# Substitutions in a nanobody against a DUF1858 domain-containing protein

The target was a bacterial DUF1858 domain-containing protein.

Target sequence: MSERITPETRVRPILERWPSTYEVFRSHGCPDMRRGLFAITARFMPLRWAARFHRVPLQKLLDELNACAEREQR

Starting nanobody, numbered sequentially along its chain: QVQLQESGGGLVQAGGSLRLSCAASGRTSGLLIMGWFRQAPGKEREFVTAIYLSIGYTNYADSVKGRFTISRDNAKNTAYLQMNSLKPEDTAVYYCAGDTGKYRPGEDQVDYWGQGTQVTVSS

In silico complex, binder last:
């Protein structure tokens, strides 16, 4: 489909649109973004900031997230 | 455990300013983010603002953007909320919140809450 995850895509919409991406974030050591303050602030945080904050290689994260999104689209 | 203590609430005229503080104590090394919520009588608790402690990245609810500023002093484990241009609709109990980001099955939404401090803005 036409929707792609980019460095500017906000974290919370990714998790809501493609639930399997939760495990991608968890595997990189990101905080639990389905609860607490992170669930709220993930609505506003662009992916490039999330990668920077958690010191995750941005391109690797993008590739893994987009792979999840493609699998969930059927 | 982490304990959060708010201070600085009170009564202020519309257009005025207040500065809230939230001091964290206990096992604070795991805190990643602190923030503020507020709850007006008869309404649900709503998000106001948060700050990522390590990098200083901030978020604000649209209703307070431009008027409120969150900051932190990591040496003191304290977050501050500067509230300017206050309006009667800002009247609420303001709660400090803190979160470690740890994965927990079936737990509450936020790891730690303060007791709350009343802010009353009179017209």
């Amino acid at each position: 489909m036409s929707e792609r995850i980019t460095p500017e895509t906000r974290v919370r919409p990714i998790l809501e649109r493609w639930p399997s991406t939760y495990e991608v974030f968890r595997s990189h050591g990101c905080p639990d973004m389905r609860r607490g303050l992170f669930a709220i602030t993930a609505r506003f945080m662009p992916l490039r900031w999330a990668a920077r904050f958690h010191r995750v290689p941005l391109q690797k994260l993008l590739d893994e997230l987009n792979a999840c999104a493609e699998r969930e689209q059927r | 455990q982490v304990q959060l203590q708010e201070s600085g609430g009170g009564l202020v005229q519309a257009g005025g300013s207040l500065r809230l503080s939230c001091a964290a104590s206990g096992r604070t090394s795991g805190l990643l983010i602190m923030g503020w919520f507020r709850q007006a009588p008869g309404k649900e608790r709503e998000f106001v603002t948060a700050i990522y402690l390590s990098i200083g990245y901030t978020n604000y609810a649209d209703s307070v953007k431009g008027r409120f500023t969150i900051s932190r002093d990591n040496a003191k484990n304290t977050a501050y909320l500067q509230m300017n241009s206050l309006k009667p609709e800002d009247t609420a109990v303001y709660y400090c919140a803190g979160d470690t980001g740890k994965y927990r099955p079936g737990e509450d939404q936020v790891d730690y809450w303060g007791q709350g401090t009343q802010v009353t803005v009179s017209s």

All structures and changes in binding described here were computed, reflecting a model's assessment of each variant's interface, and none was measured.

## The center of the interface and CDR3

The first trial, Y52D in the nanobody's CDR2, left predicted binding about the same. Y52 had rested against target F38, T41, M45 and F53 and formed a hydrogen bond with T41. The short, charged aspartate made no persistent contact with this largely nonpolar patch, and binder D99 also lost its contact with target F38. The contacts did not explain why these losses were tolerated. The starting design remained the template, the best design so far and the basis for the next substitution.

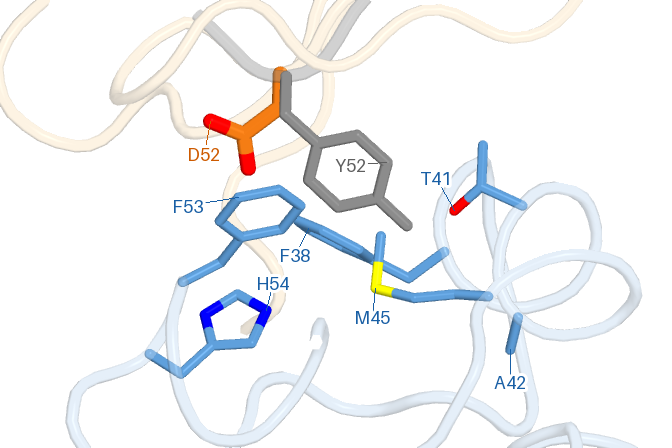
Y52D is shown near target F38, T41, M45 and F53, with the old side chain in gray, the new one in orange and target residues in blue. Only one of the repeated predictions is pictured each time, with dashes for its possible hydrogen bonds; some don't hold up in repeat predictions, and the text doesn't count them.

D99N, in CDR3, was predicted to stabilize the complex and became the new template. The aspartate had formed a hydrogen bond with the backbone of target L37 and touched both L37 and F38. Asparagine kept the hydrogen bond and the F38 contact, while binder L32 gained a contact with target F53. A neutral amide may have been easier to bury beside these hydrophobic residues than a carboxylate. The gain came despite losses further along the loop: binder G101 gave up its backbone hydrogen bond with target D32, and binder Y103 lost its contact with target Y22 and its hydrogen bond to the backbone of target C30.

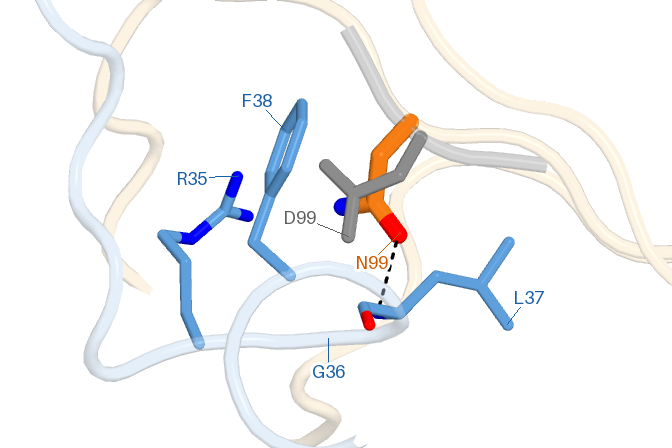
D99N is shown beside target R35, G36, L37 and F38.

Y103R, also in CDR3, performed much like the template in silico and was not retained. In this background the tyrosine lay against target D32, whereas the arginine found no lasting partner, despite carrying the opposite charge to D32. The ring's contact there therefore seemed to contribute little.

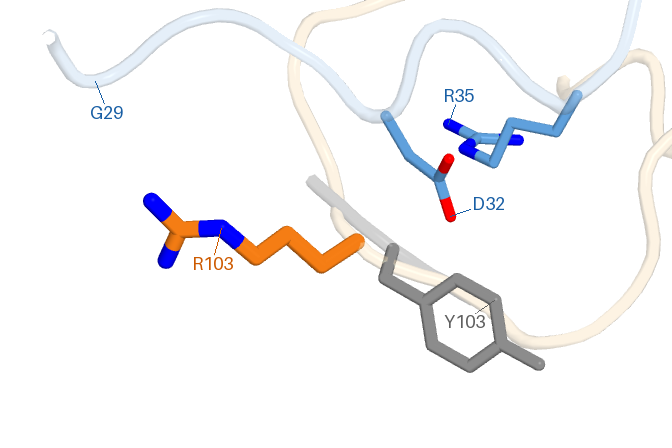
Y103R is shown with target G29, D32 and R35.

## CDR1 and CDR2 on the hydrophobic face

The CDR1 substitution I33N produced a large predicted loss. The isoleucine had fitted against L37 and F38, neighboring hydrophobic residues on a target helix. With asparagine, the nanobody could not be placed reliably on the target, so no new contacts could be assigned. A polar amide probably suited this site poorly, since it would shed water without receiving hydrogen bonds from those side chains in return.

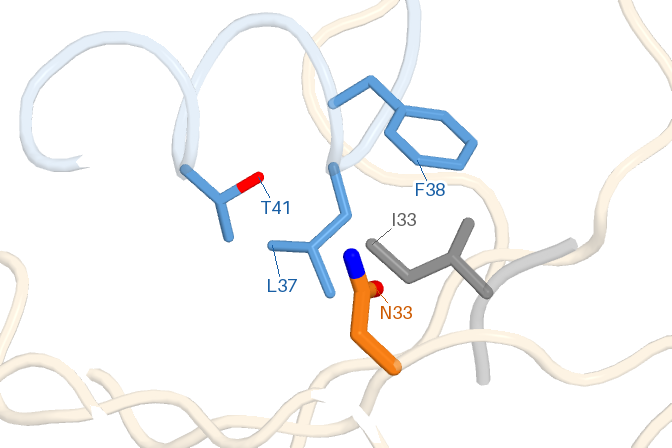
I33N is shown beside target L37, F38 and T41.

Y52A was predicted to destabilize the complex greatly. It removed the ring that met target F38, T41, M45 and F53, along with the hydrogen bond to T41, and no dependable bound arrangement emerged. Lost packing could not be the whole explanation, because aspartate had also removed the ring and had been tolerated. The two variants came from different templates, before and after D99N, so the effect of the replacement could not be separated from that of its background.

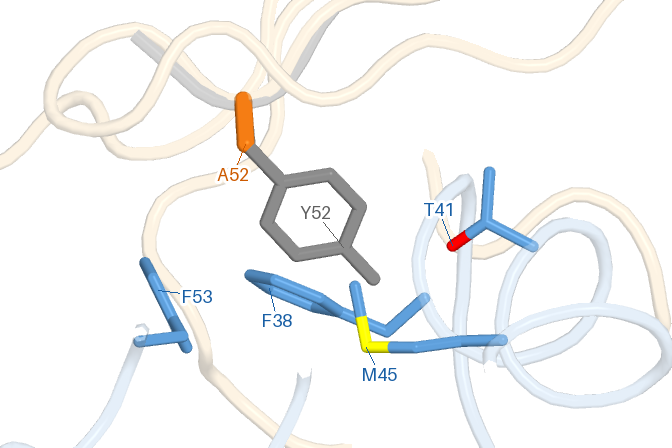
Y52A is overlaid on the earlier design's pose, with target F38, T41, M45 and F53.

I33A likewise underperformed the template by a wide margin in silico, and its binding geometry was uncertain. Alanine kept the position nonpolar but lacked the branched side chain that had reached target L37 and F38. Together with I33N, this suggested that binder position 33 needed enough hydrophobic bulk to fill the space against the helix.

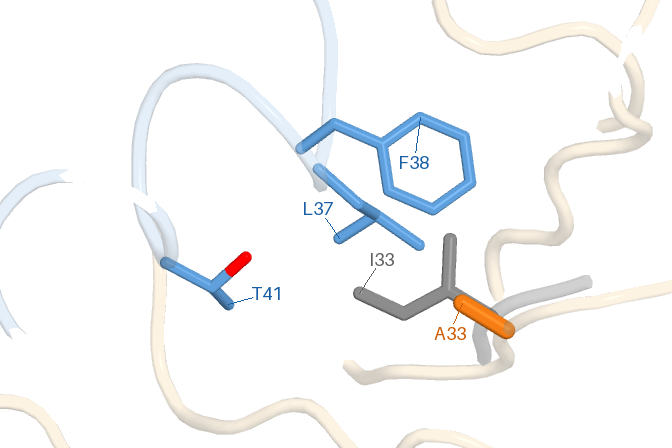
I33A is shown with target L37, F38 and T41.

A large predicted loss also followed Y57E in CDR2. The tyrosine had lain against target M45, P46 and W49 while forming a hydrogen bond with the backbone of F44. The glutamate variant gave no trustworthy model of the complex. Exchanging a broad ring for a flexible, charged side chain plausibly removed packing and made this nonpolar patch costly to cover. The template still carried D99N alone.

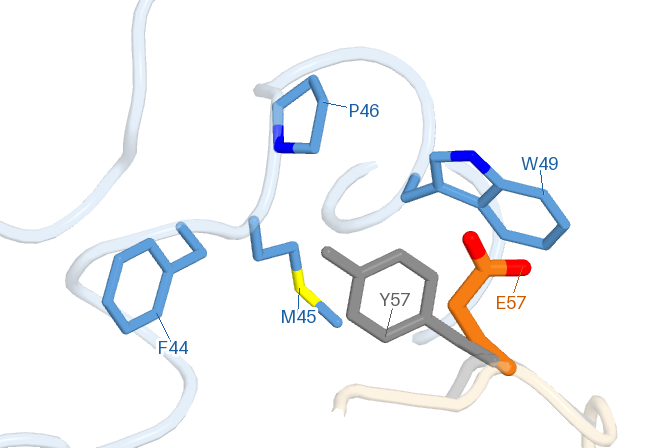
Y57E is overlaid on the earlier design's pose, near target F44, M45, P46 and W49.

## CDR3 along the target loop

K102R made no appreciable difference to predicted binding and was left behind. The lysine had formed a hydrogen bond with target R35 through its backbone, and arginine did the same. Because the interaction belonged to the main chain, exchanging one long basic side chain for another probably had little to disturb.

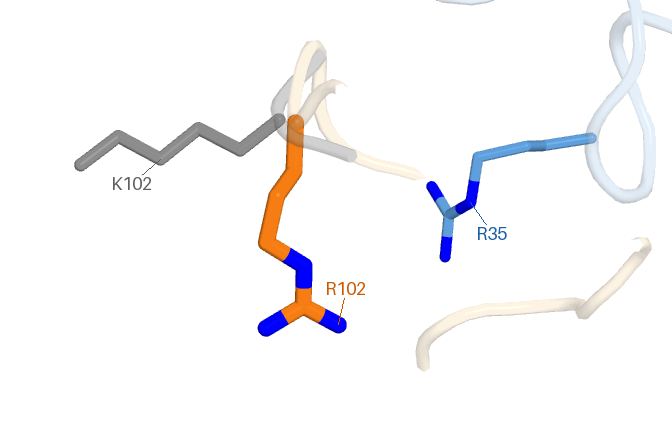
K102R is shown beside target R35.

Y103W was similarly neutral in silico, and the template kept its tyrosine. Tryptophan rested against target D32 just as tyrosine had. The larger ring reached no additional partner, which suggested that extra aromatic surface offered little at this polar part of the target.

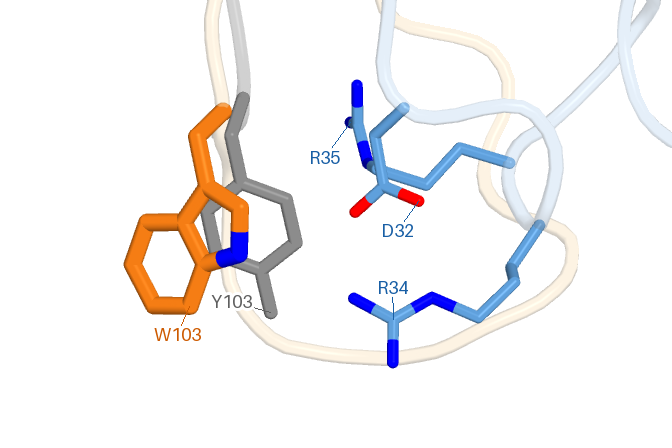
Y103W is shown with target D32, R34 and R35.

## The patch around target W49

Y57H was predicted to destabilize the complex. Histidine lost the tyrosine's hydrogen bond to the backbone of target F44 and its packing against M45, P46 and W49, and only grazed target F53. New contacts elsewhere, between binder I33 and target T41 and between binder V110 and target G36, did not compensate. Aromatic character alone appeared insufficient when the ring was smaller and more polar.

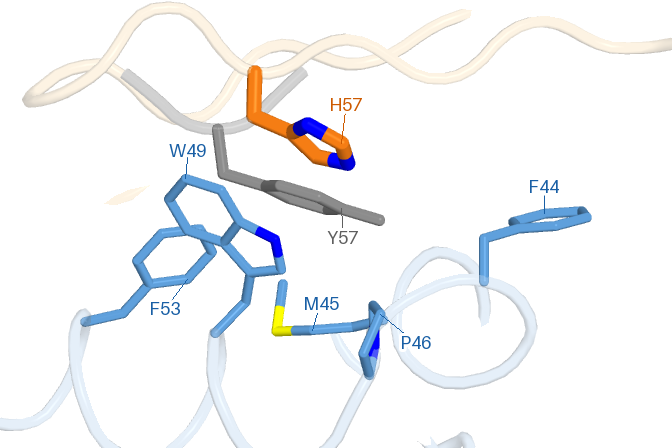
Y57H is shown among target F44, M45, P46, W49 and F53.

Y57W outperformed the template in silico and was carried forward alongside D99N. Tryptophan gave up the hydrogen bond to the backbone of target F44 but packed against that residue, while preserving the contacts with M45, P46 and W49. The series at binder position 57 thus ran from glutamate through histidine and tyrosine to tryptophan in order of improving predicted binding. A broad, mostly nonpolar ring apparently mattered more here than the hydrogen bond.

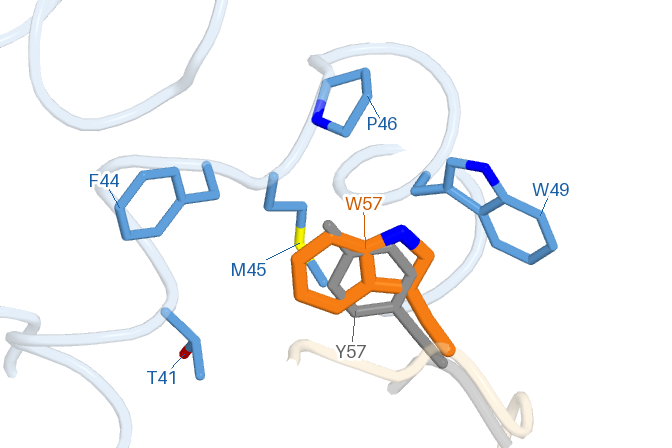
Y57W is shown among target T41, F44, M45, P46 and W49.

## CDR3 and the polar edge

With G101S, the prediction was essentially unchanged, and the substitution was not kept. Glycine and serine both only brushed target P31. Elsewhere, binder L32 gained a contact with P31, and binder Y103 gained packing against target C30 and a hydrogen bond to its backbone. The loop seemed to accommodate a small side chain, but the added contacts brought no clear benefit.

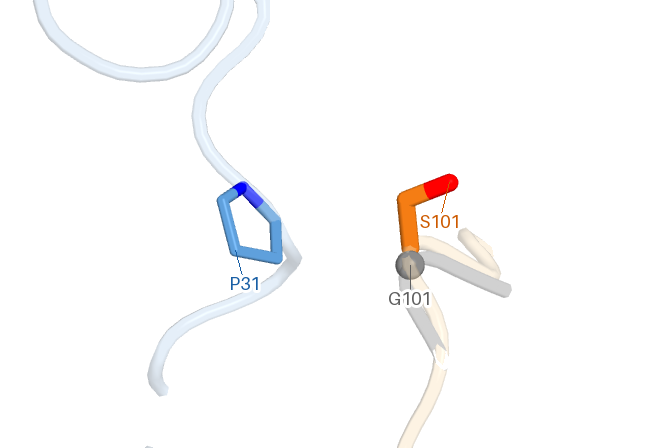
G101S is shown beside target P31.

D111E resulted in a predicted loss, so aspartate stayed. Both acids formed a salt bridge with target R35, and the contacts therefore did not account for the difference. One possibility was that glutamate's extra methylene group made the same pairing more strained, or more costly to hold in place.

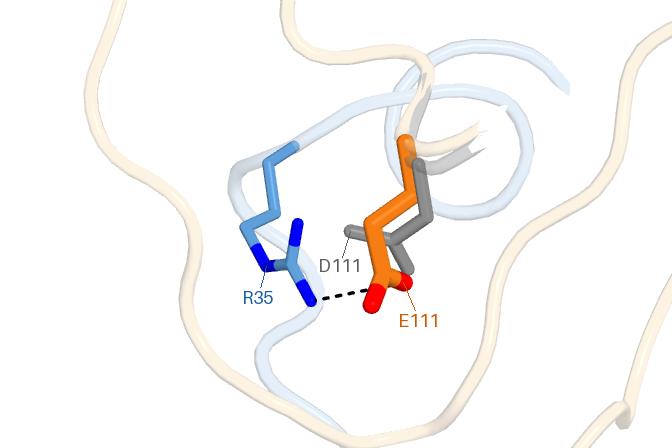
D111E is shown with target R35.

Y103R, tried again on the template containing D99N and Y57W, yielded a predicted gain and was incorporated. Here the tyrosine had formed a hydrogen bond with target Y22 and touched D32. Arginine instead formed hydrogen bonds with the backbones of target R26 and C30 and lay against R26. Its long reach and multiple donors suited backbone carbonyls, which may have outweighed the nearby positive charge of target R26.

The same substitution had been neutral before Y57W, when the arginine found no steady partner. Its value therefore appeared to depend on the background, although the contacts did not reveal how a change in CDR2 influenced this part of CDR3.

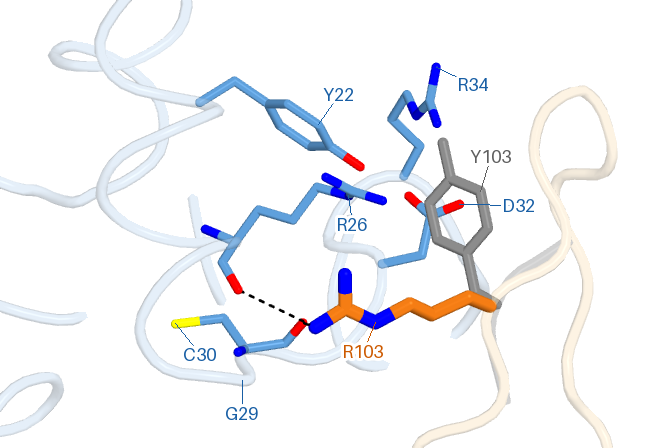
Y103R is shown with target Y22, R26, C30 and D32.

## Contacts with target F53 and G36

I55Q, in CDR2, was predicted to destabilize the complex severely and was discarded. Isoleucine had spanned W49, R52 and F53 on a target helix, whereas glutamine retained only F53. Binder L32 also lost its contact with F53, and binder W57 exchanged target P46 for T41. The polar side chain probably matched the aromatic surface less well than a branched hydrocarbon, with effects that spread to other binder residues.

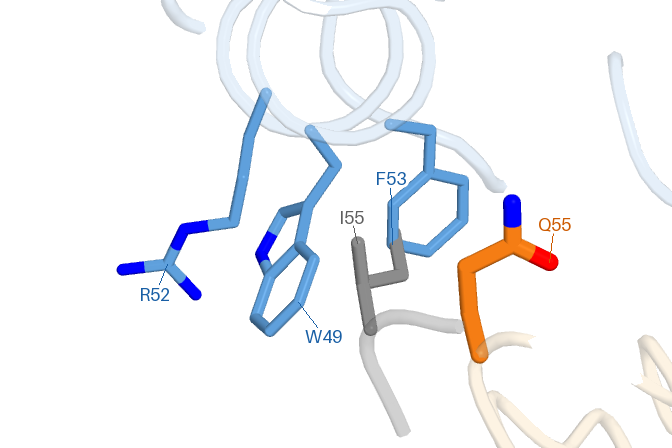
I55Q is shown beside target W49, R52 and F53.

The CDR3 substitution Q109W fell far short of the template in silico. Tryptophan preserved the glutamine's main-chain hydrogen bond with target G36 and added packing against that residue. However, target R35 lost both its hydrogen bond to the backbone of binder K102 and its salt bridge with binder D111. The bulky ring may have disturbed the arrangement around R35, gaining a local contact at the expense of more valuable polar ones.

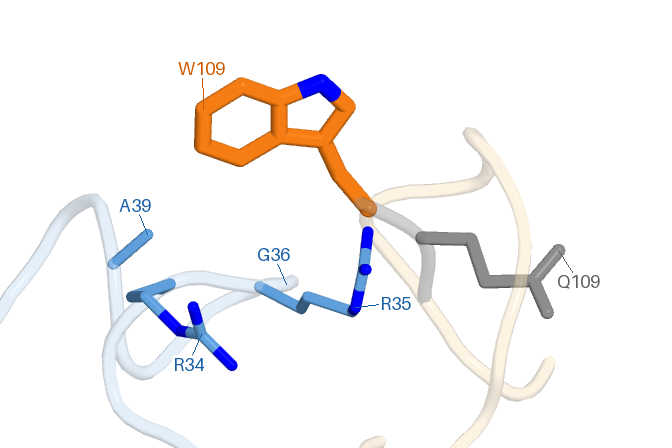
Q109W is shown near target R34, R35, G36 and A39.

## The interface as a whole

The best design carried D99N, Y57W and Y103R. It far outperformed the starting nanobody in silico, and its interface was predicted with confidence.

Final sequence: QVQLQESGGGLVQAGGSLRLSCAASGRTSGLLIMGWFRQAPGKEREFVTAIYLSIGWTNYADSVKGRFTISRDNAKNTAYLQMNSLKPEDTAVYYCAGNTGKRRPGEDQVDYWGQGTQVTVSS

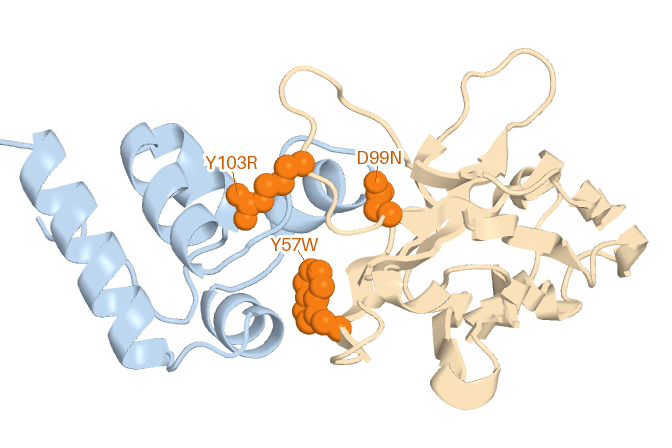
The final complex is shown with the target in pale blue, the binder in pale orange and the side chains changed by Y57W, D99N and Y103R as orange spheres.

The predictions favored substantial nonpolar side chains across the target's hydrophobic face. Binder I33 covered target L37 and F38, binder I55 met target W49, R52 and F53, and tryptophan was the best residue tried at binder position 57, over target F44, M45, P46 and W49. Binder Y52 contacted the middle of this face, although the evidence for needing its ring was mixed. Binder L32, N59 and the framework residues F37 and F47 added packing but were never varied.

In CDR3, the predictions favored a neutral amide at position 99, bonded to the backbone of target L37, and, with W57 present, an arginine at 103 that reached the backbones of target R26 and C30. Aspartate was preferred to glutamate at binder position 111 for the salt bridge with target R35, while the main chains of binder K102 and Q109 held target R35 and G36. The changes to avoid, by the same predictions, were polar replacements at binder positions 33 and 55, alanine at 33 or 52, a charged or smaller polar residue at 57, and a bulky ring at 109.